The target is the transcription elongation factor GreA from Candidatus Dojkabacteria.

Target sequence: MNQDVILTKDGLEELKKELEERKETIREKIAQDIKRASEQGDLSENAAYRASMEEKEFNENRISDLEKLISRAVVEKVNKKDSKAGLGERVMVRRKSDGAKREYVLVGDNEADPSQYKISIDSPIGQSLHGRKVGDSVMVQMPNGEEEFEILEVK

Starting minibinder sequence: SLERKLEIAEKKYSYVKSKYRYLVLKSLKLLKKAEDKIARLEEEGDEEAEARLEAYKLFKMYFEERKEGLEKKVRVLRRRVEELERRVRAQ

Predicted structure:
Amino acid sequence: MNQDVILTKDGLEELKKELEERKETIREKIAQDIKRASEQGDLSENAAYRASMEEKEFNENRISDLEKLISRAVVEKVNKKDSKAGLGERVMVRRKSDGAKREYVLVGDNEADPSQYKISIDSPIGQSLHGRKVGDSVMVQMPNGEEEFEILEVK
Amino acid sequence: SLERKLEIAEKKYSYVKSKYRYLVLKSLKLLKKAEDKIARLEEEGDEEAEARLEAYKLFKMYFEERKEGLEKKVRVLRRRVEELERRVRAQ
Repeated sequence: MNQDVILTKDGLEELKKELEERKETIREKIAQDIKRASEQGDLSENAAYRASMEEKEFNENRISDLEKLISRAVVEKVNKKDSKAGLGERVMVRRKSDGAKREYVLVGDNEADPSQYKISIDSPIGQSLHGRKVGDSVMVQMPNGEEEFEILEVK
Repeated sequence: SLERKLEIAEKKYSYVKSKYRYLVLKSLKLLKKAEDKIARLEEEGDEEAEARLEAYKLFKMYFEERKEGLEKKVRVLRRRVEELERRVRAQ
């Protein structure tokens, strides 16, 4: 059985919007660019034609990836009963070395945003926090080295 | 056959190159914003600034490591394709 891709509702809708734009707008623009470049005759060293073909290859590969992601997508509902750190949940931690408090939201790679403290669940820190409960202590790889954190709150 | 090996290598190279390019394009604006924010936040020094700084550094660290990993795979696959192209020409 293929592995499900767990996303927030907003994350899934963003992927669907990108897929539609790439299939409906970008693909057609690239086709027009290829046509325009090819009208310059038999130019085996035609830089515009080569660039347009590379854009086509890139767009088609991305469309394929998006179709796979969307077909496997499962929108995770927040499970407040188990109080475990999971996708879409806010996790408050305390750094044991100095007592500093930190707050992160676990998200998928496509949703990572440091301005909102959204970290990828697949990153080292996301993996350390995933599945943890209030009261757990974990070692986390921080930019300045390893730190020990205690889980204070899960959303 | 050697031609089949080349075709397989070319498709894999194309796919991995596209994944690398997508990662770069997706992260480019956010990584530049992170670099600017890190420089500014390093000057402030309060607890809120430290928390923001750490979030930007965590983001930068993770996505730069992924980018470097894919770039290395692209280089390896490119060399494999070039090697197979030479062997096809020589037969």

All structures and outcomes described here were predicted by computation and judged at the binding interface, not measured.

Trial 1 made the binder edits L25V and F59V. Leu25, on the first helix, had rested against target Phe58, and Phe59, on the second, against target Ala112 and Pro114. Predicted binding was essentially unchanged, and the starting design remained the parent. Val25 lost touch with the target and Val59 kept only Pro114, suggesting that the extra reach of the larger side chains added little.

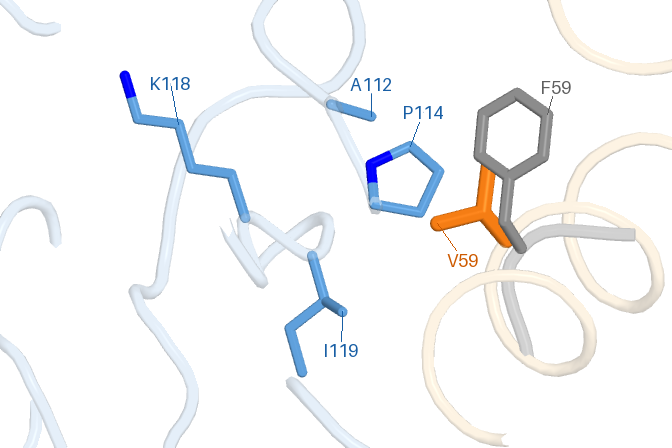
F59V beside target Ala112, Pro114, Lys118 and Ile119, with the old side chain gray, the new one orange and target residues blue. Throughout, dashed lines are the polar contacts of just the one model drawn; the text follows the consensus of the predictions, so the two can differ.

Trial 2 introduced E65M and V74I at second-helix positions that had no stable target contact. The design came out far ahead in the prediction and became the parent. Met65 packed against target Pro124, while Ile74 stayed off the interface. Contacts also shifted elsewhere, with binder Leu30 and Lys33 engaging target Asp113. Methionine plausibly suited the nonpolar proline ring better than glutamate, although the two edits were never tested apart.

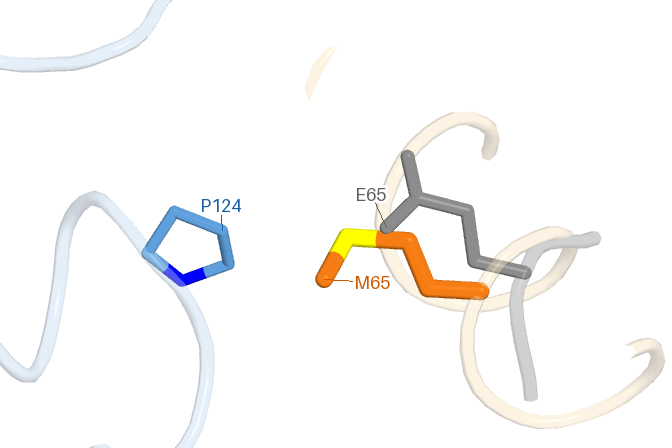
E65M beside target Pro124.

Trial 3 combined L25E and R52L. Leu25 now only grazed target Phe58, while Arg52 hydrogen-bonded to the backbone of target Ser115 and lay against Tyr117. The pair outperformed the parent in silico, and both edits were carried forward. Glu25 remained peripheral, whereas Leu52 packed on both target residues and hydrogen-bonded to Tyr117 through its backbone. Binder Glu50 also gained a salt bridge to target Arg102. An uncharged side chain may sit better by the tyrosine, but neither edit was isolated.

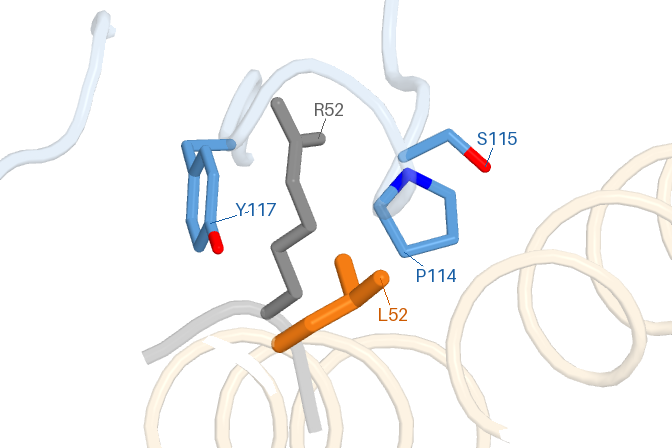
R52L with target Pro114, Ser115 and Tyr117.

Trial 4 tested E54D and F59I. Glu54 had formed salt bridges with target Arg95 and Arg102, hydrogen-bonded to Tyr104 and touched Met142; Phe59 lay on target Ala112 and Pro114. The prediction was level, so the parent stayed. Asp54 retained just the salt bridges, and Ile59 packed on target Pro114 and Ile119. Preserving charge and hydrophobic character was apparently enough.

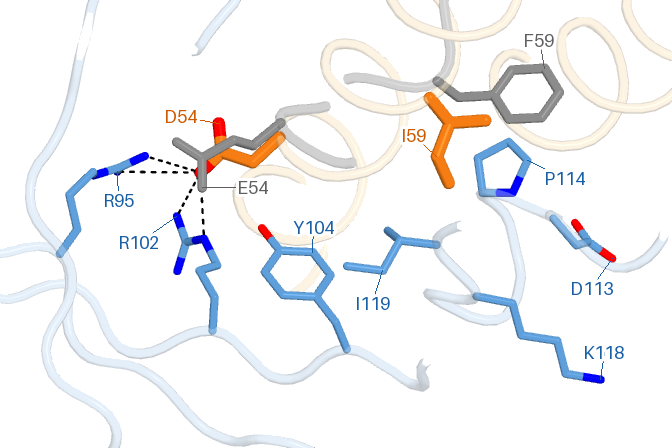
E54D and F59I among target Arg95, Arg102, Tyr104, Pro114 and Ile119.

Trial 5 paired R21Q with A55D. Arg21 had a salt bridge to target Glu55 and leaned on Phe58, while Ala55 touched target Tyr117. The edits were predicted to weaken binding and were dropped. Gln21 kept only the packing. Asp55 gained a salt bridge to target Arg102, but binder Glu50 lost its own. Aspartate may have been costly in this close-packed spot, though the loss of Arg21 could also have contributed.

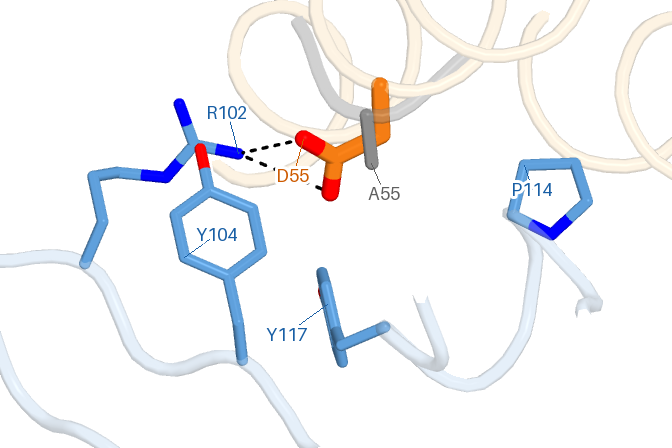
A55D near target Arg102, Tyr104, Pro114 and Tyr117.

Trial 6 made L30F and Y62F. Leu30 had touched target Asp113; Tyr62 hydrogen-bonded to target Asp109 and packed against it, Ser120, Asp122, Ser123 and Pro124. With no clear predicted change, the parent was kept. Phe30 still met Asp113, and Phe62 preserved every contact except those with Asp109. The ring therefore seemed more useful than its hydroxyl.

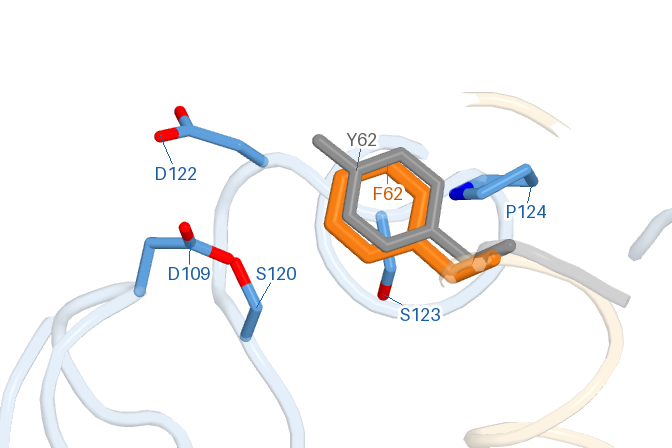
Y62F with target Asp109, Ser120, Asp122, Ser123 and Pro124.

In trial 7, K19R accompanied E54D. Lys19 had paired with target Asp65, and Glu54 with target Arg95 and Arg102. The design tied with the parent in silico and was not adopted. Arg19 scarcely reached Asp65, while Asp54 again held both arginines, suggesting that the salt bridge from Lys19 was dispensable.

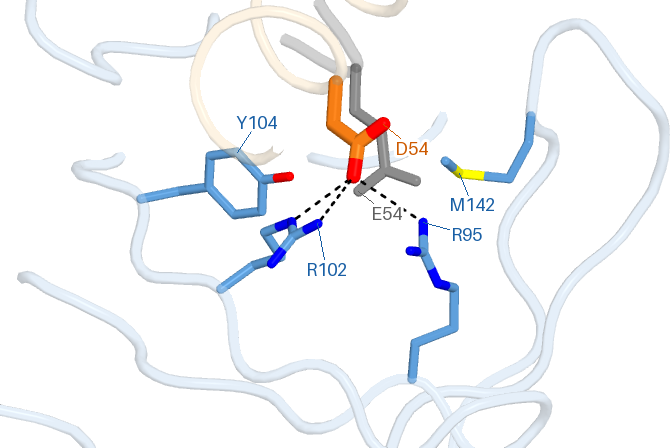
E54D facing target Arg95, Arg102, Tyr104 and Met142.

Trial 8 brought K26N and E50W. Lys26 had hydrogen-bonded to the backbone of target Asn110, and Glu50 had bridged target Arg95 and Arg102. Predicted binding held steady, as did the parent. Asn26 made no lasting contact, and Trp50 only brushed Arg102. Binder Glu54 may have supplied enough negative charge alone.

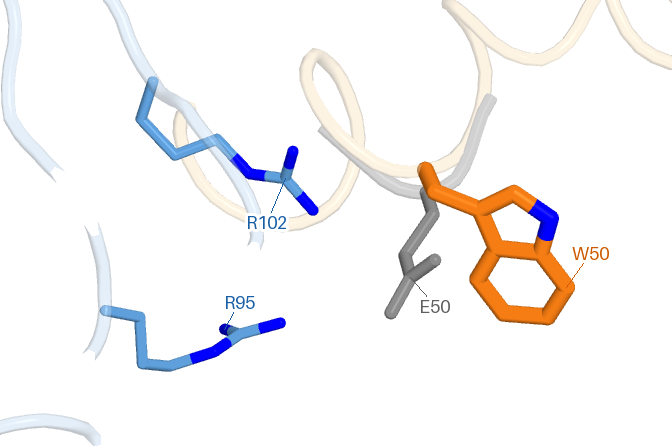
E50W near target Arg95 and Arg102.

Trial 9 used E50Y and E54N, replacing both glutamates that paired with target Arg95 and Arg102. It came out about even in the prediction and was set aside. Tyr50 and Asn54 made only glancing contacts. Even the last acid at these two positions thus appeared optional, perhaps because salt bridges barely repay the cost of shedding water.

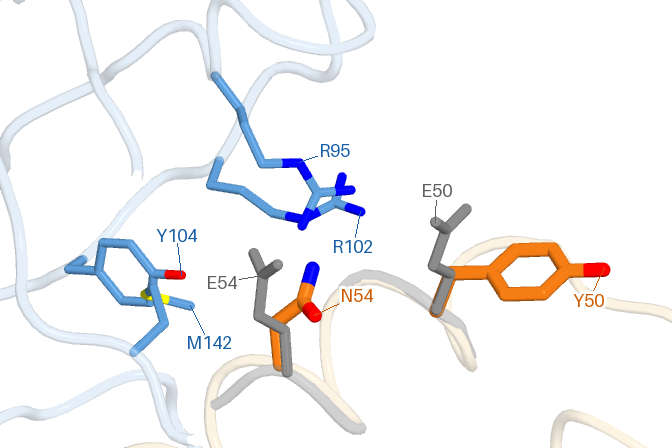
E54N and E50Y with target Arg95, Arg102, Tyr104 and Met142.

Trial 10 tried E48L and K57L. Glu48 had packed on and hydrogen-bonded to target Tyr117, while Lys57 skimmed target Pro143. There was no predicted gain or loss, and the parent stood. Each leucine barely reached the same partner, so the added hydrophobic surface probably found little to bury.

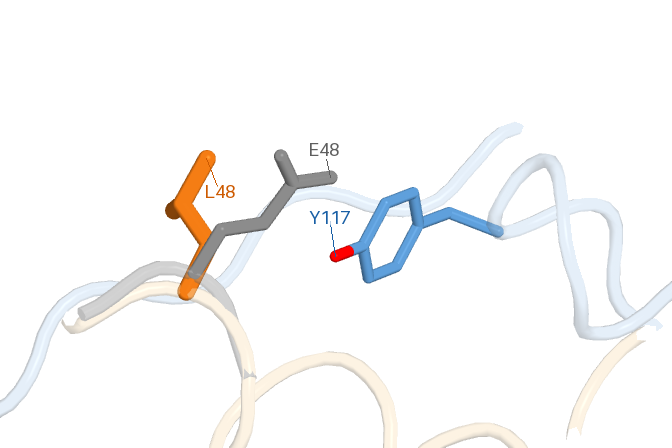
E48L beside target Tyr117.

Trial 11 joined L28E and L52A. Leu28, on the first helix, had no consistent target contact; Leu52 lay on target Ser115 and Tyr117. The design matched the parent in silico without replacing it. Glu28 stayed clear of the target, Ala52 kept Tyr117, and binder Lys37 packed on Ser115. Leucine's bulk seemed unnecessary at position 52.

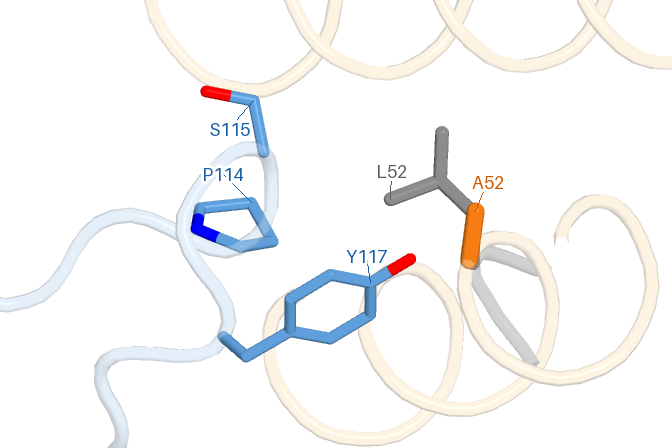
L52A with target Pro114, Ser115 and Tyr117.

Trial 12 introduced S18W and L30V. Ser18 had touched target Phe58 and hydrogen-bonded to Asn61, and Leu30 had met target Asp113. Predicted binding was much the same, leaving the parent in place. Trp18 spread across target Phe58, Asn61, Arg62 and Asp65, and Val30 shifted to target Pro114. Binder Ser14 and Ser18 no longer hydrogen-bonded to Asn61, which may have offset the broader packing.

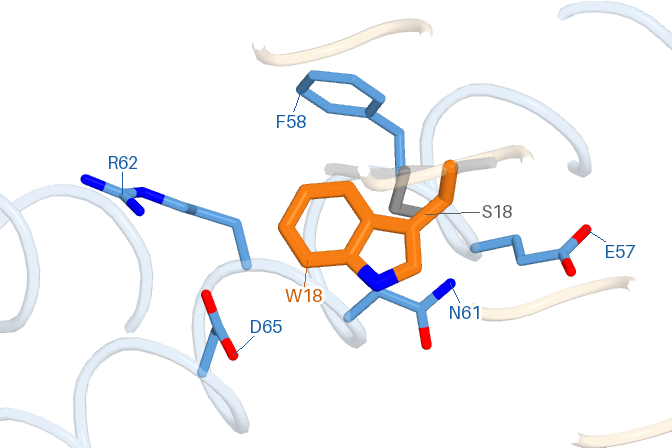
S18W against target Glu57, Phe58, Asn61, Arg62 and Asp65.

Trial 13 combined K33L and F59W. Lys33 had formed a salt bridge with target Asp113 and touched Ser115, while Phe59 packed on target Ala112 and Pro114. The design was predicted to bind more weakly and was discarded. Leu33 lost contact, Trp59 kept only Pro114, and binder Lys26, Leu30 and Ala34 also lost their hold on this loop. Tryptophan may have been too bulky where valine and isoleucine had fitted. K33L could share the blame, although its salt bridge had vanished in trial 4 without evident cost.

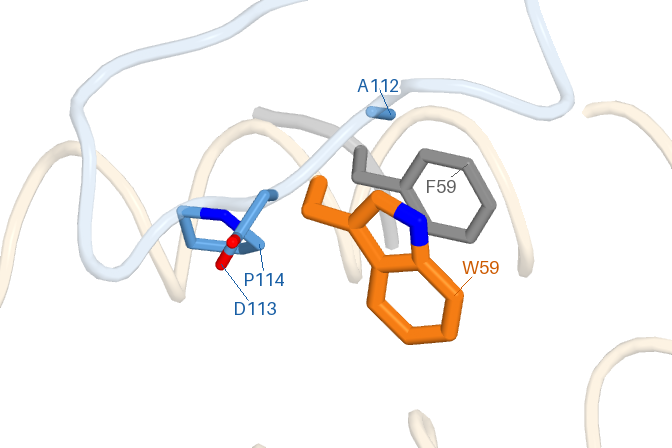
F59W beside target Ala112, Asp113 and Pro114.

Trial 14 paired L52A with R66Q. Leu52 had covered target Ser115 and Tyr117, and Arg66 had a salt bridge to target Asp109. The prediction hardly moved, so the parent was retained. Ala52 stayed on Tyr117 while Gln66 only grazed Asp109, pointing to another dispensable charge pair.

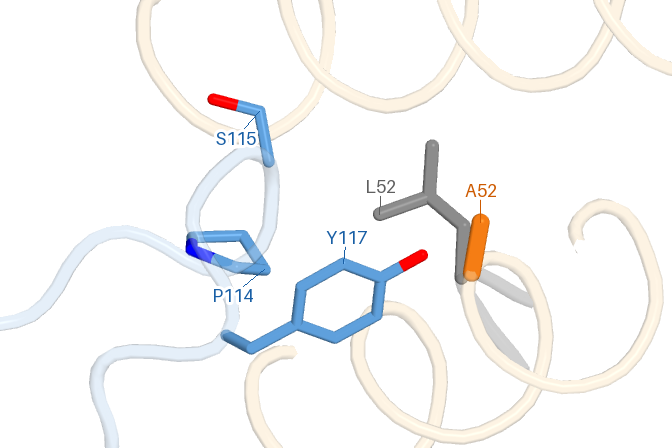
L52A near target Pro114, Ser115 and Tyr117.

Trial 15 made L52Y and Y56M. Leu52 had packed on target Ser115 and Tyr117, and Tyr56 lightly touched target Pro114. Neither ahead nor behind in the prediction, the design was not kept. Tyr52 packed on the same residues, and Met56 remained marginal. Position 52 seemed to accept uncharged side chains of very different sizes.

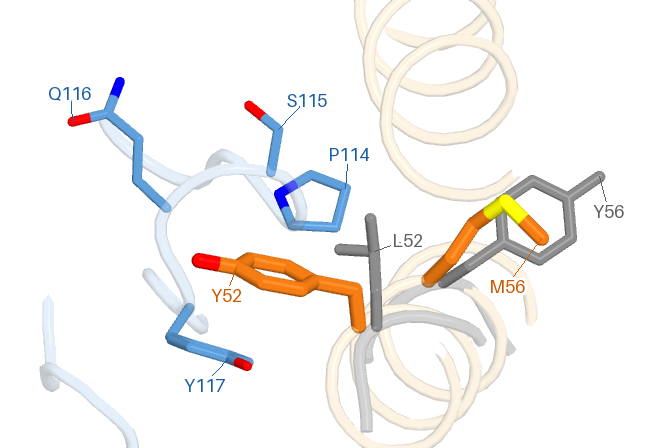
L52Y and Y56M along target Pro114, Ser115, Gln116 and Tyr117.

Trial 16 tested R21H and Y22I. Both original residues had packed on target Phe58, with Arg21 also bridging to target Glu55 and Tyr22 hydrogen-bonding to target Arg62. Predicted binding was comparable, and the parent remained. His21 and Ile22 kept the packing but lost those polar bonds. This made A55D the likelier, though unconfirmed, cause of the loss in trial 5.

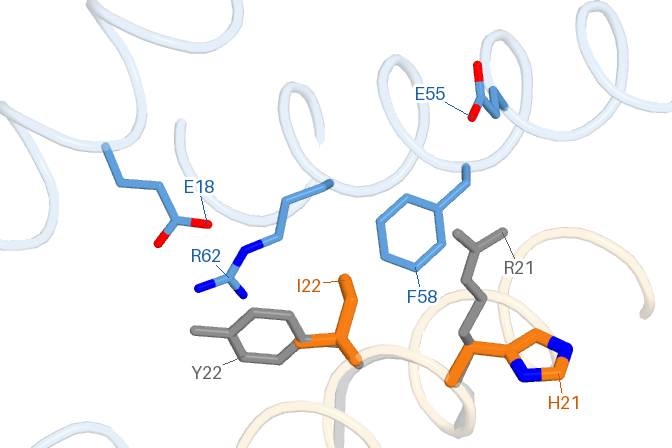
Y22I and R21H with target Glu18, Glu55, Phe58 and Arg62.

Trial 17 combined A51G and E54D. Ala51 had nestled against target Arg102 and Tyr117, and Glu54 reached target Arg95, Arg102, Tyr104 and Met142. The result was a tie in silico, with no change of parent. Gly51 made only faint contact and Asp54 kept its salt bridges, so the alanine's methyl group probably contributed little.

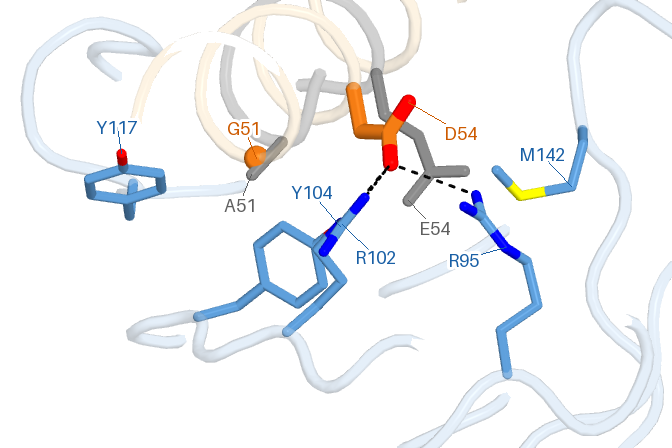
E54D and A51G among target Arg95, Arg102, Tyr104, Tyr117 and Met142.

The best design came from trial 3 and carried L25E, R52L, E65M and V74I. It came out far ahead of the start in the prediction, with a confidently modelled interface.

Final sequence: SLERKLEIAEKKYSYVKSKYRYLVEKSLKLLKKAEDKIARLEEEGDEEAEALLEAYKLFKMYFEMRKEGLEKKIRVLRRRVEELERRVRAQ

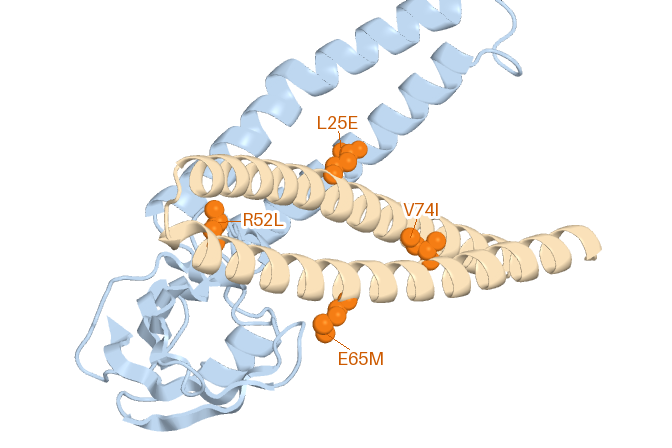
The final complex, with the target pale blue, the binder pale orange and side chains changed from the start as orange spheres.

For this target, the predictions favor a second helix that packs closely, with Met65 on target Pro124, an aromatic ring at binder position 62, a hydrophobic residue from valine to phenylalanine in size at 59, and an uncharged one at 52 beside target Tyr117. Binder Leu58 and Met61 also covered the nonpolar patch around target Met142, but were never varied. On the first helix, every variant at 18, 21 and 22 stayed against target Phe58, so that packing seems worth preserving.

The salt bridges from binder positions 19, 21, 50, 54 and 66 could be given up with little predicted effect, and larger side chains brought no clear gain at 18, 30 or 52. The predictions argue against R21Q with A55D and K33L with F59W. Because these were only tested as pairs, the cautious choice is to keep position 55 small and uncharged, retain Lys33, and avoid tryptophan at 59.